# Designing a minibinder against BolA

The target is the DNA-binding transcriptional regulator BolA from a Porticoccaceae bacterium: MKEPVKNKIVERLTEEFNPDFLEVINESSSHSVPLGSESHFKVILVSESFVGLNLVQRHRRVYSALSHEMENQIHALTMQTLAPKEWEDQGLKIHNSPVCLSEKV

The starting binder has 91 residues: DEEELLEFLTEKEDKGISEEEIIEEIIKAIIQLIKKAGASASHYLKEIKKVIKNASNAEEALEALIDILFQLLFFIRRRRRRRRRERRRRQ

Predicted structure:
């Protein structure tokens, strides 16, 4: 299995947020860590779950969803958290993305 | 504690105060956490300075500072939990 921690993050965030868009980037190579490490991640997450929540609340929700991975595997996490309307207002519409959001194949 | 700090900051963000005021509160919180965490966390001061220098607007600065806040909170939490686990194994 290539990138097991990244795949677990995708699984957890998909289950918790049912996102319109999700991108999980392993940024470990930009830090002083061993090659092949999975310790530093950036998340871009667009979900209706964020409607009505401020940035502090959104961060709390994401950290809570990943609590197991944060305890043992993730050393650093950064995130961009958007409601779908906020994402549209930035001129970014849902289109082909690195992580395809589908309910079934 | 962590929960009280997060509830305080959540309430501040909700009250419709200026972005400048909430940024100031988050910077204060980060600095207090750095003091509590000691030398191992001192590089976060440089990260704050980078954010202030490089951010194009207040919204961008706020997002980056909240990232720093949570990274620091979780660093402290993880270190505390690891120390408790090690004590239990040795006993």
């Amino acid at each position: 299995m290539k990138e097991p921690v990244k795949n677990k993050i995708v699984e957890r965030l998909t289950e918790e947020f049912n996102p319109d868009f999700l991108e999980v980037i392993n940024e470990s190579s930009s830090h002083s860590v061993p090659l092949g490490s999975e310790s530093h991640f950036k998340v871009i997450l667009v979900s209706e779950s964020f409607v009505g929540l401020n940035l502090v609340q959104r961060h709390r929700r994401v950290y809570s969803a990943l609590s197991h991975e944060m305890e043992n595997q993730i050393h650093a996490l950064t995130m961009q958290t958007l409601a779908p309307k906020e994402w549209e207002d930035q001129g970014l519409k849902i289109h082909n993305s690195p992580v395809c959001l589908s309910e079934k194949v | 504690d962590e929960e009280e700090l997060l509830e305080f900051l959540t309430e501040k963000e909700d009250k419709g105060i200026s972005e400048e005021e909430i940024i100031e509160e988050i910077i204060k919180a980060i600095i207090q956490l750095i003091k509590k965490a000691g030398a191992s966390a001192s590089h976060y001061l440089k990260e704050i300075k980078k954010v202030i220098k490089n951010a194009s607007n207040a919204e961008e600065a706020l997002e980056a500072l909240i990232d720093i806040l949570f990274q620091l909170l979780f660093f402290i939490r993880r270190r505390r939990r690891r120390r408790r686990r090690e004590r239990r194994r040795r006993q």

The target's site spans a helical stretch from Leu55 to Asn72, the adjoining Asn54, and a loop and strand from Ile74 to Leu82. The binder meets it with helices 1 and 4. All structures and binding effects here are predictions from modelled interfaces, not measurements. Residues belong to the binder unless marked as the target's.

## Aspartate 14 to asparagine

Does this mutant bind more tightly than the starting design? No, predicted binding is essentially unchanged. On helix 1, both Asp14 and Asn14 hydrogen-bond to the target's Asn54, so the negative charge appears dispensable. The starting design remains the current lead.

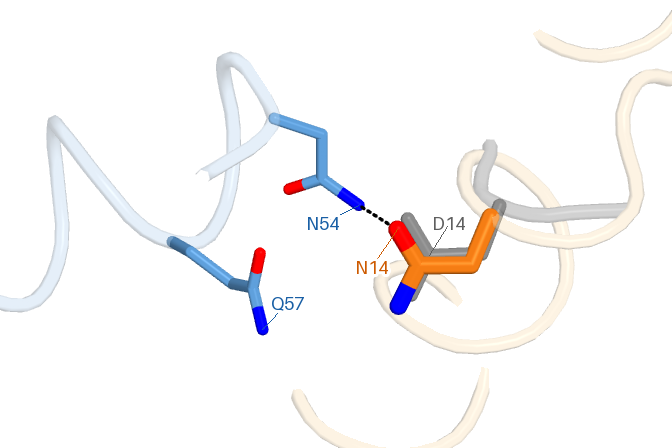
Aspartate 14 to asparagine beside the target's Asn54 and Gln57, with the old side chain gray, the new one orange and target residues blue. Each close-up shows one of several predicted models, with close polar atoms joined by dashes; only those that persist from model to model count as bonds in the text.

## Aspartate 67 to valine, arginine 85 to leucine

Would these substitutions disrupt binding? Yes, modelled binding is weaker. On helix 4, Asp67 hydrogen-bonds to the target's His59 and Met79 backbone. Valine's hydrocarbon side chain cannot, and it only rests against the target's Thr78. Leu85 gives up a marginal contact with the target's Asn72. The lost hydrogen bonds may contribute, but neither substitution is tested alone.

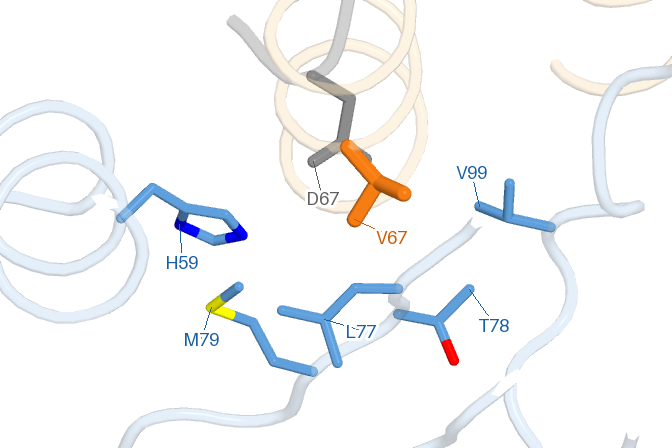
Aspartate 67 to valine near the target's His59, Thr78 and Met79.

## Aspartate 67 to serine

Would this mutant outcompete the current lead? Plausibly not; they are predicted to be evenly matched. The shorter serine loses the same hydrogen bonds and keeps the contact with the target's Thr78. However, Glu63 now bonds to the target's His59 and Leu9 meets its Val56, which may compensate.

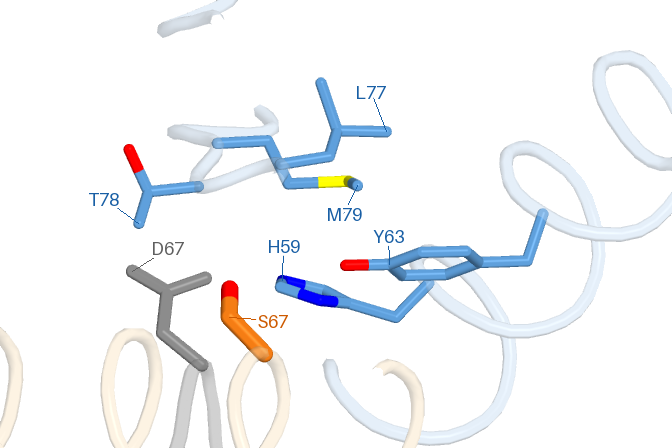
Aspartate 67 to serine near the target's His59, Thr78 and Met79.

## Leucine 6 to phenylalanine, arginine 78 to glutamine

Is this pair an upgrade? No, it is a predicted downgrade. On helix 1, the larger Phe6 keeps leucine's contact with the target's Arg60 and also reaches its Val56. On helix 4, Gln78 bonds to the target's Glu71 backbone, abandoning arginine's bond to the target's Ile74 backbone and contact with its His75. Either substitution could be responsible.

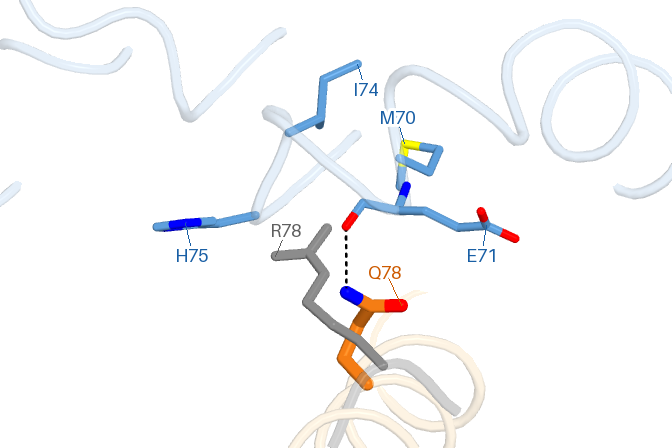
Arginine 78 to glutamine near the target's Glu71, Ile74 and His75.

## Glutamine 71 to asparagine

Does this mutant bind more tightly than the current lead? Yes, it is predicted to. One methylene shorter, Asn71 on helix 4 keeps the hydrogen bond to the target's Leu77 backbone and adds one to its Tyr63. The pose shifts, and Glu63 gains bonds to the target's His59 and Thr81 backbone. The shorter amide seems to seat the helix better along the target's strand. This mutant becomes the current lead.

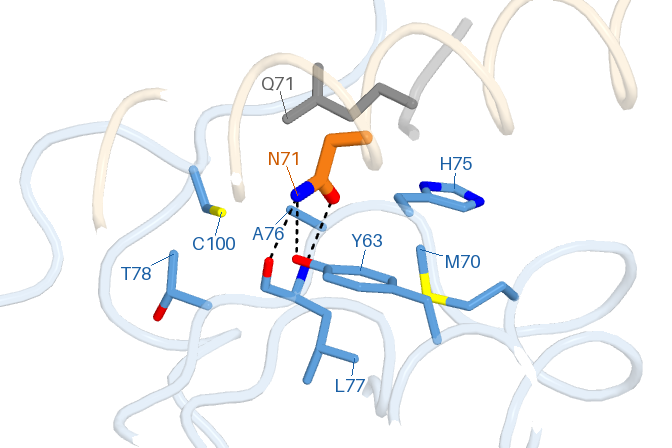
Glutamine 71 to asparagine near the target's Tyr63, Ala76 and Leu77.

## Glutamate 3 to aspartate, glutamate 59 to arginine

Would these substitutions disrupt binding? No, they are predicted to enhance it. Asp3 on helix 1 preserves the salt bridge to the target's Arg60. On helix 4, Glu59 only grazes the target's Leu55, whereas Arg59 lies against it, bonds to the target's Thr81 backbone and forms a salt bridge with its Glu86. These gains plausibly outweigh repulsion from the target's nearby Arg58, though Asp3 may also contribute. Both substitutions are carried forward.

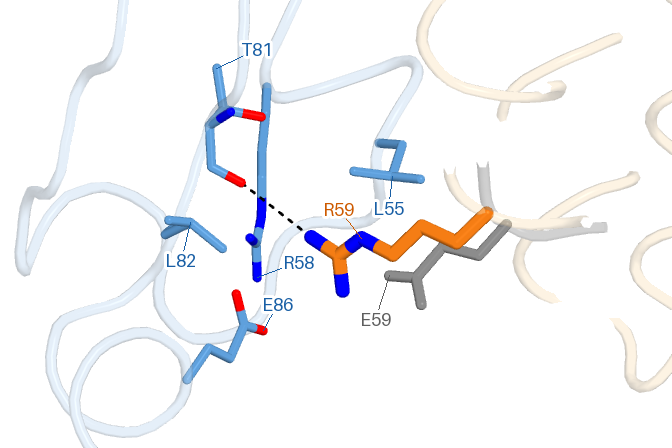
Glutamate 59 to arginine among the target's Leu55, Arg58, Thr81 and Glu86.

## Aspartate 14 to tyrosine, aspartate 67 to threonine, arginine 77 to lysine

Would this mutant outcompete the current lead? No, it is predicted to lose by a wide margin. Bulky Tyr14 drops the hydrogen bond to the target's Asn54. Thr67 still touches the target's Thr78 but loses the bonds to its His59, Tyr63 and Met79 backbone. Lys77 on helix 4 fails to keep arginine's salt bridge with the target's Glu71. Polar contacts fail across the interface, so no single substitution can be blamed.

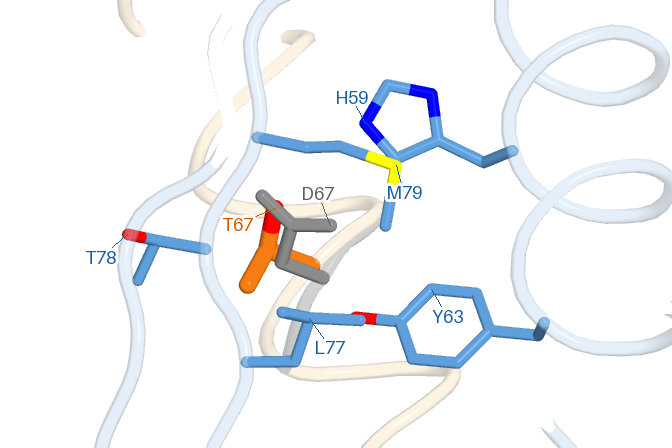
Aspartate 67 to threonine near the target's His59, Tyr63, Thr78 and Met79.

## Leucine 6 to lysine, glutamate 63 to leucine

Is this pair an upgrade? No, it is a large predicted downgrade. Lys6 still lies along the target's Arg60, but brings a like charge to it. Leu63 on helix 4 keeps glutamate's contact with the target's Leu55 but loses its His59. Arg59 also lets go of the target's Leu55, Thr81 and Glu86, suggesting that Glu63 may help position it. The two substitutions' effects cannot be separated.

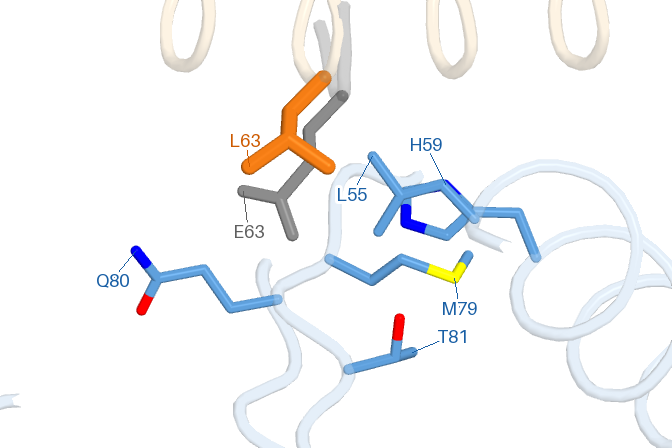
Glutamate 63 to leucine near the target's Leu55, His59 and Thr81.

## Threonine 10 to valine, glutamate 19 to tyrosine, isoleucine 52 to leucine

Does this mutant bind more tightly than the current lead? Yes, predicted binding improves. On helix 1, Val10 swaps a hydroxyl for a methyl and gains a hydrophobic contact with the target's Val56, keeping the backbone bond to its Asn54 and the contact with its Gln57. Glu63 gains bonds to the target's His59 and Thr81. Positions 19 and 52, on helices 2 and 3, make no lasting target contact before or after, but indirect effects remain possible. All three substitutions join the current lead.

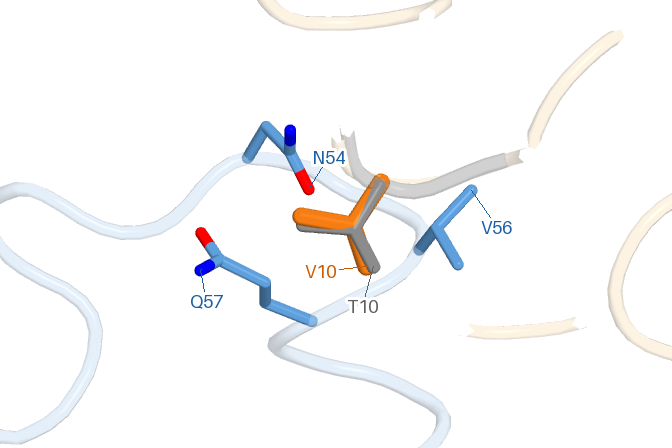
Threonine 10 to valine beside the target's Asn54, Val56 and Gln57.

## Glutamate 13 to leucine

Would this substitution disrupt binding? No, modelled binding looks undisturbed. Glu13 on helix 1 hydrogen-bonds to the backbone of the target's Leu55 and Val56. Leucine instead nestles against the target's Asn54 and Val56, while Tyr19 reaches its Leu55. Hydrophobic contact apparently offsets the lost bonds, and the current lead keeps glutamate.

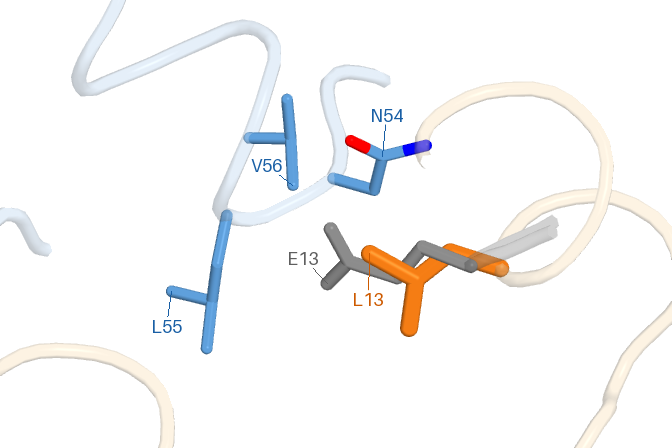
Glutamate 13 to leucine beside the target's Asn54, Leu55 and Val56.

## Arginine 78 to valine

Would this mutant outcompete the current lead? Plausibly not; the prediction is about even. Valine loses arginine's bonds to the backbone of the target's Met70 and Ile74 but still touches its Glu71, as Arg77 now does too. Those bonds therefore seem dispensable here. The current lead keeps Arg78.

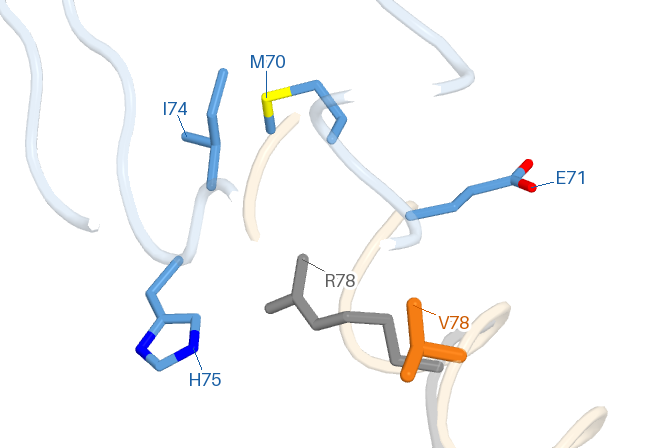
Arginine 78 to valine near the target's Met70, Glu71 and Ile74.

## Leucine 6 to alanine, phenylalanine 70 to tyrosine, arginine 81 to tryptophan

Is this combination an upgrade? No, it is a predicted downgrade. The smaller Ala6 still touches the target's Arg60. On helix 4, Tyr70 keeps phenylalanine's contacts with the target's Arg60 and Tyr63 but loses its His59, and Trp81 forfeits a salt bridge to the target's Glu71. Asn71 also stops bonding to the target's Tyr63. Any of the substitutions could contribute.

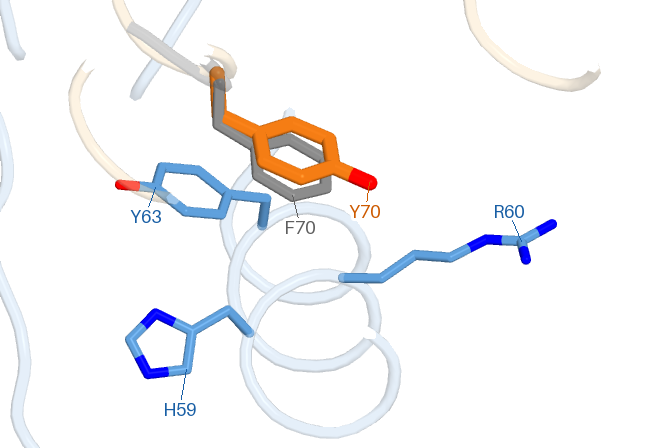
Phenylalanine 70 to tyrosine among the target's His59, Arg60 and Tyr63.

## Phenylalanine 70 to tyrosine

Does this single mutant bind more tightly than the current lead? No, predicted binding is weaker. The ring again loses the target's His59, Asn71 loses its bond to the target's Tyr63, and Asp3 loses its salt bridge to the target's Arg60. The added hydroxyl alone is enough to cost predicted binding, probably because it fits poorly and displaces the ring.

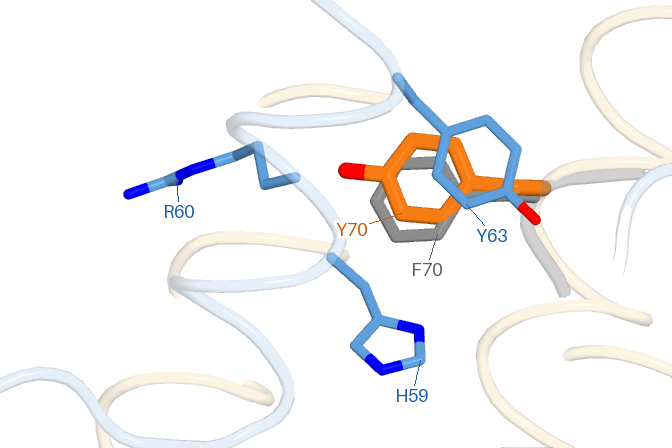
Phenylalanine 70 to tyrosine, on its own, near the target's His59, Arg60 and Tyr63.

## Arginine 59 to histidine, arginine 78 to threonine, arginine 81 to asparagine

Would these substitutions disrupt binding? Yes, binding is predicted to weaken. His59 keeps contact with the target's Leu55 but lacks arginine's reach to its Thr81 and Glu86. Thr78 loses its bonds to the target's backbone, and Asn81 loses the salt bridge to the target's Glu71. Since valine is tolerated at 78, positions 59 and 81 are the likelier causes, though neither is isolated.

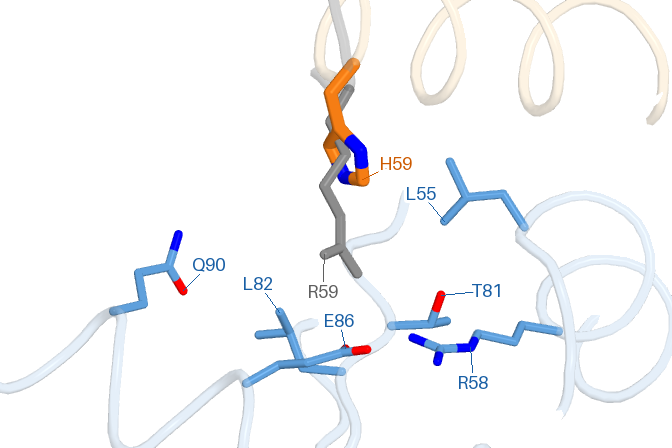
Arginine 59 to histidine near the target's Leu55, Thr81 and Glu86.

## Aspartate 14 to glutamine, phenylalanine 70 to tyrosine

Would this mutant outcompete the current lead? No, it is expected to lose. The longer Gln14 only brushes the target's Asn54 and Gln57, without aspartate's hydrogen bond. Tyr70 again parts from the target's His59. Because tyrosine alone weakens predicted binding, the cost of glutamine is unclear.

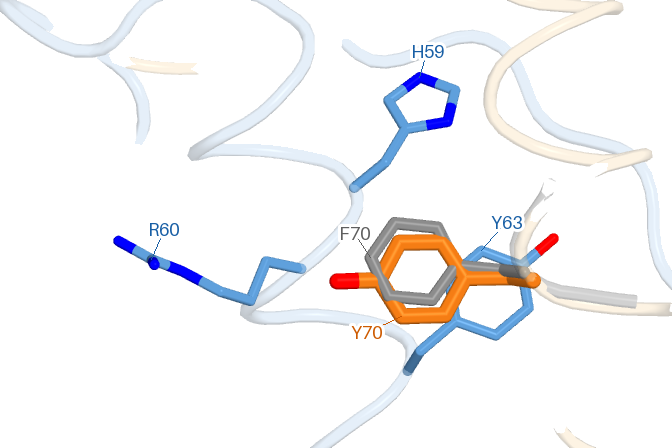
Phenylalanine 70 to tyrosine beside the target's His59, Arg60 and Tyr63.

## Arginine 59 to asparagine, phenylalanine 70 to tyrosine

Is this pair an upgrade? No, it is a modelled downgrade. Short, neutral Asn59 scarcely reaches the target's Leu55 and loses its Thr81 and Glu86. Tyr70 again loses the target's His59, and the bond from Asn71 to the target's Tyr63 disappears. Tyrosine could explain the outcome alone, so asparagine's share is uncertain.

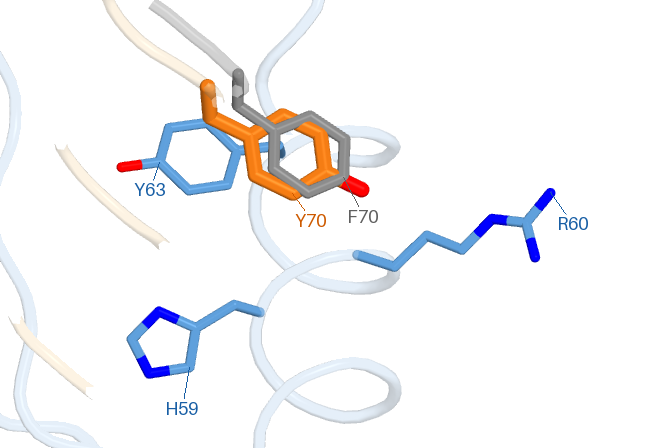
Phenylalanine 70 to tyrosine near the target's His59, Arg60 and Tyr63.

## What this target wants from a binder

The best design carries Asp3, Val10, Tyr19, Leu52, Arg59 and Asn71. Its interface is confidently modelled, and it is predicted to bind far better than the starting design.

Its sequence is: DEDELLEFLVEKEDKGISYEEIIEEIIKAIIQLIKKAGASASHYLKEIKKVLKNASNAREALEALIDILFNLLFFIRRRRRRRRRERRRRQ

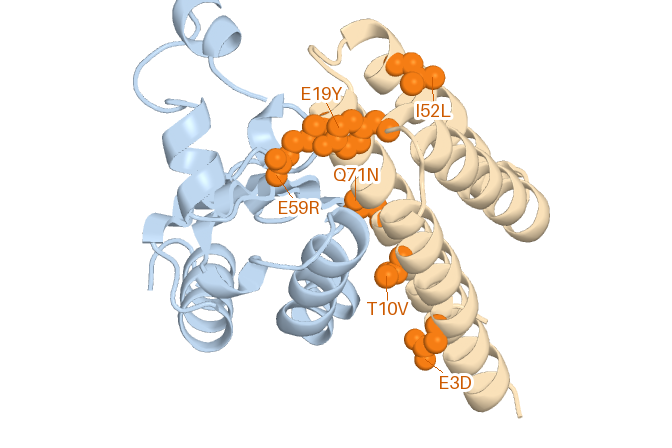
The final complex, with the target pale blue, the binder pale orange and side chains that differ from the start as orange spheres.

The predictions favor a hydrophobic core. Leu9, Val10, Leu62 and Ile66 cover the target's Leu55 and Val56, while Phe70 and Phe74 lie against its Tyr63. Along the target's strand, they favor the short amide of Asn71, with Glu63 and Asp67 supplying further hydrogen bonds. At the edges, the favored design pairs opposite charges: Asp3 with the target's Arg60, Arg59 with its Glu86, and Arg77 and Arg81 with its Glu71.

Asparagine at 14, serine at 67, leucine at 13 and valine at 78 are each tolerated where tested, without predicted gain. The clearest thing to avoid is tyrosine at 70. The predictions also disfavor shortening Arg59, putting leucine at 63 or valine or threonine at 67, and replacing Leu6, Arg77 or Arg81, though that evidence comes only from combined substitutions.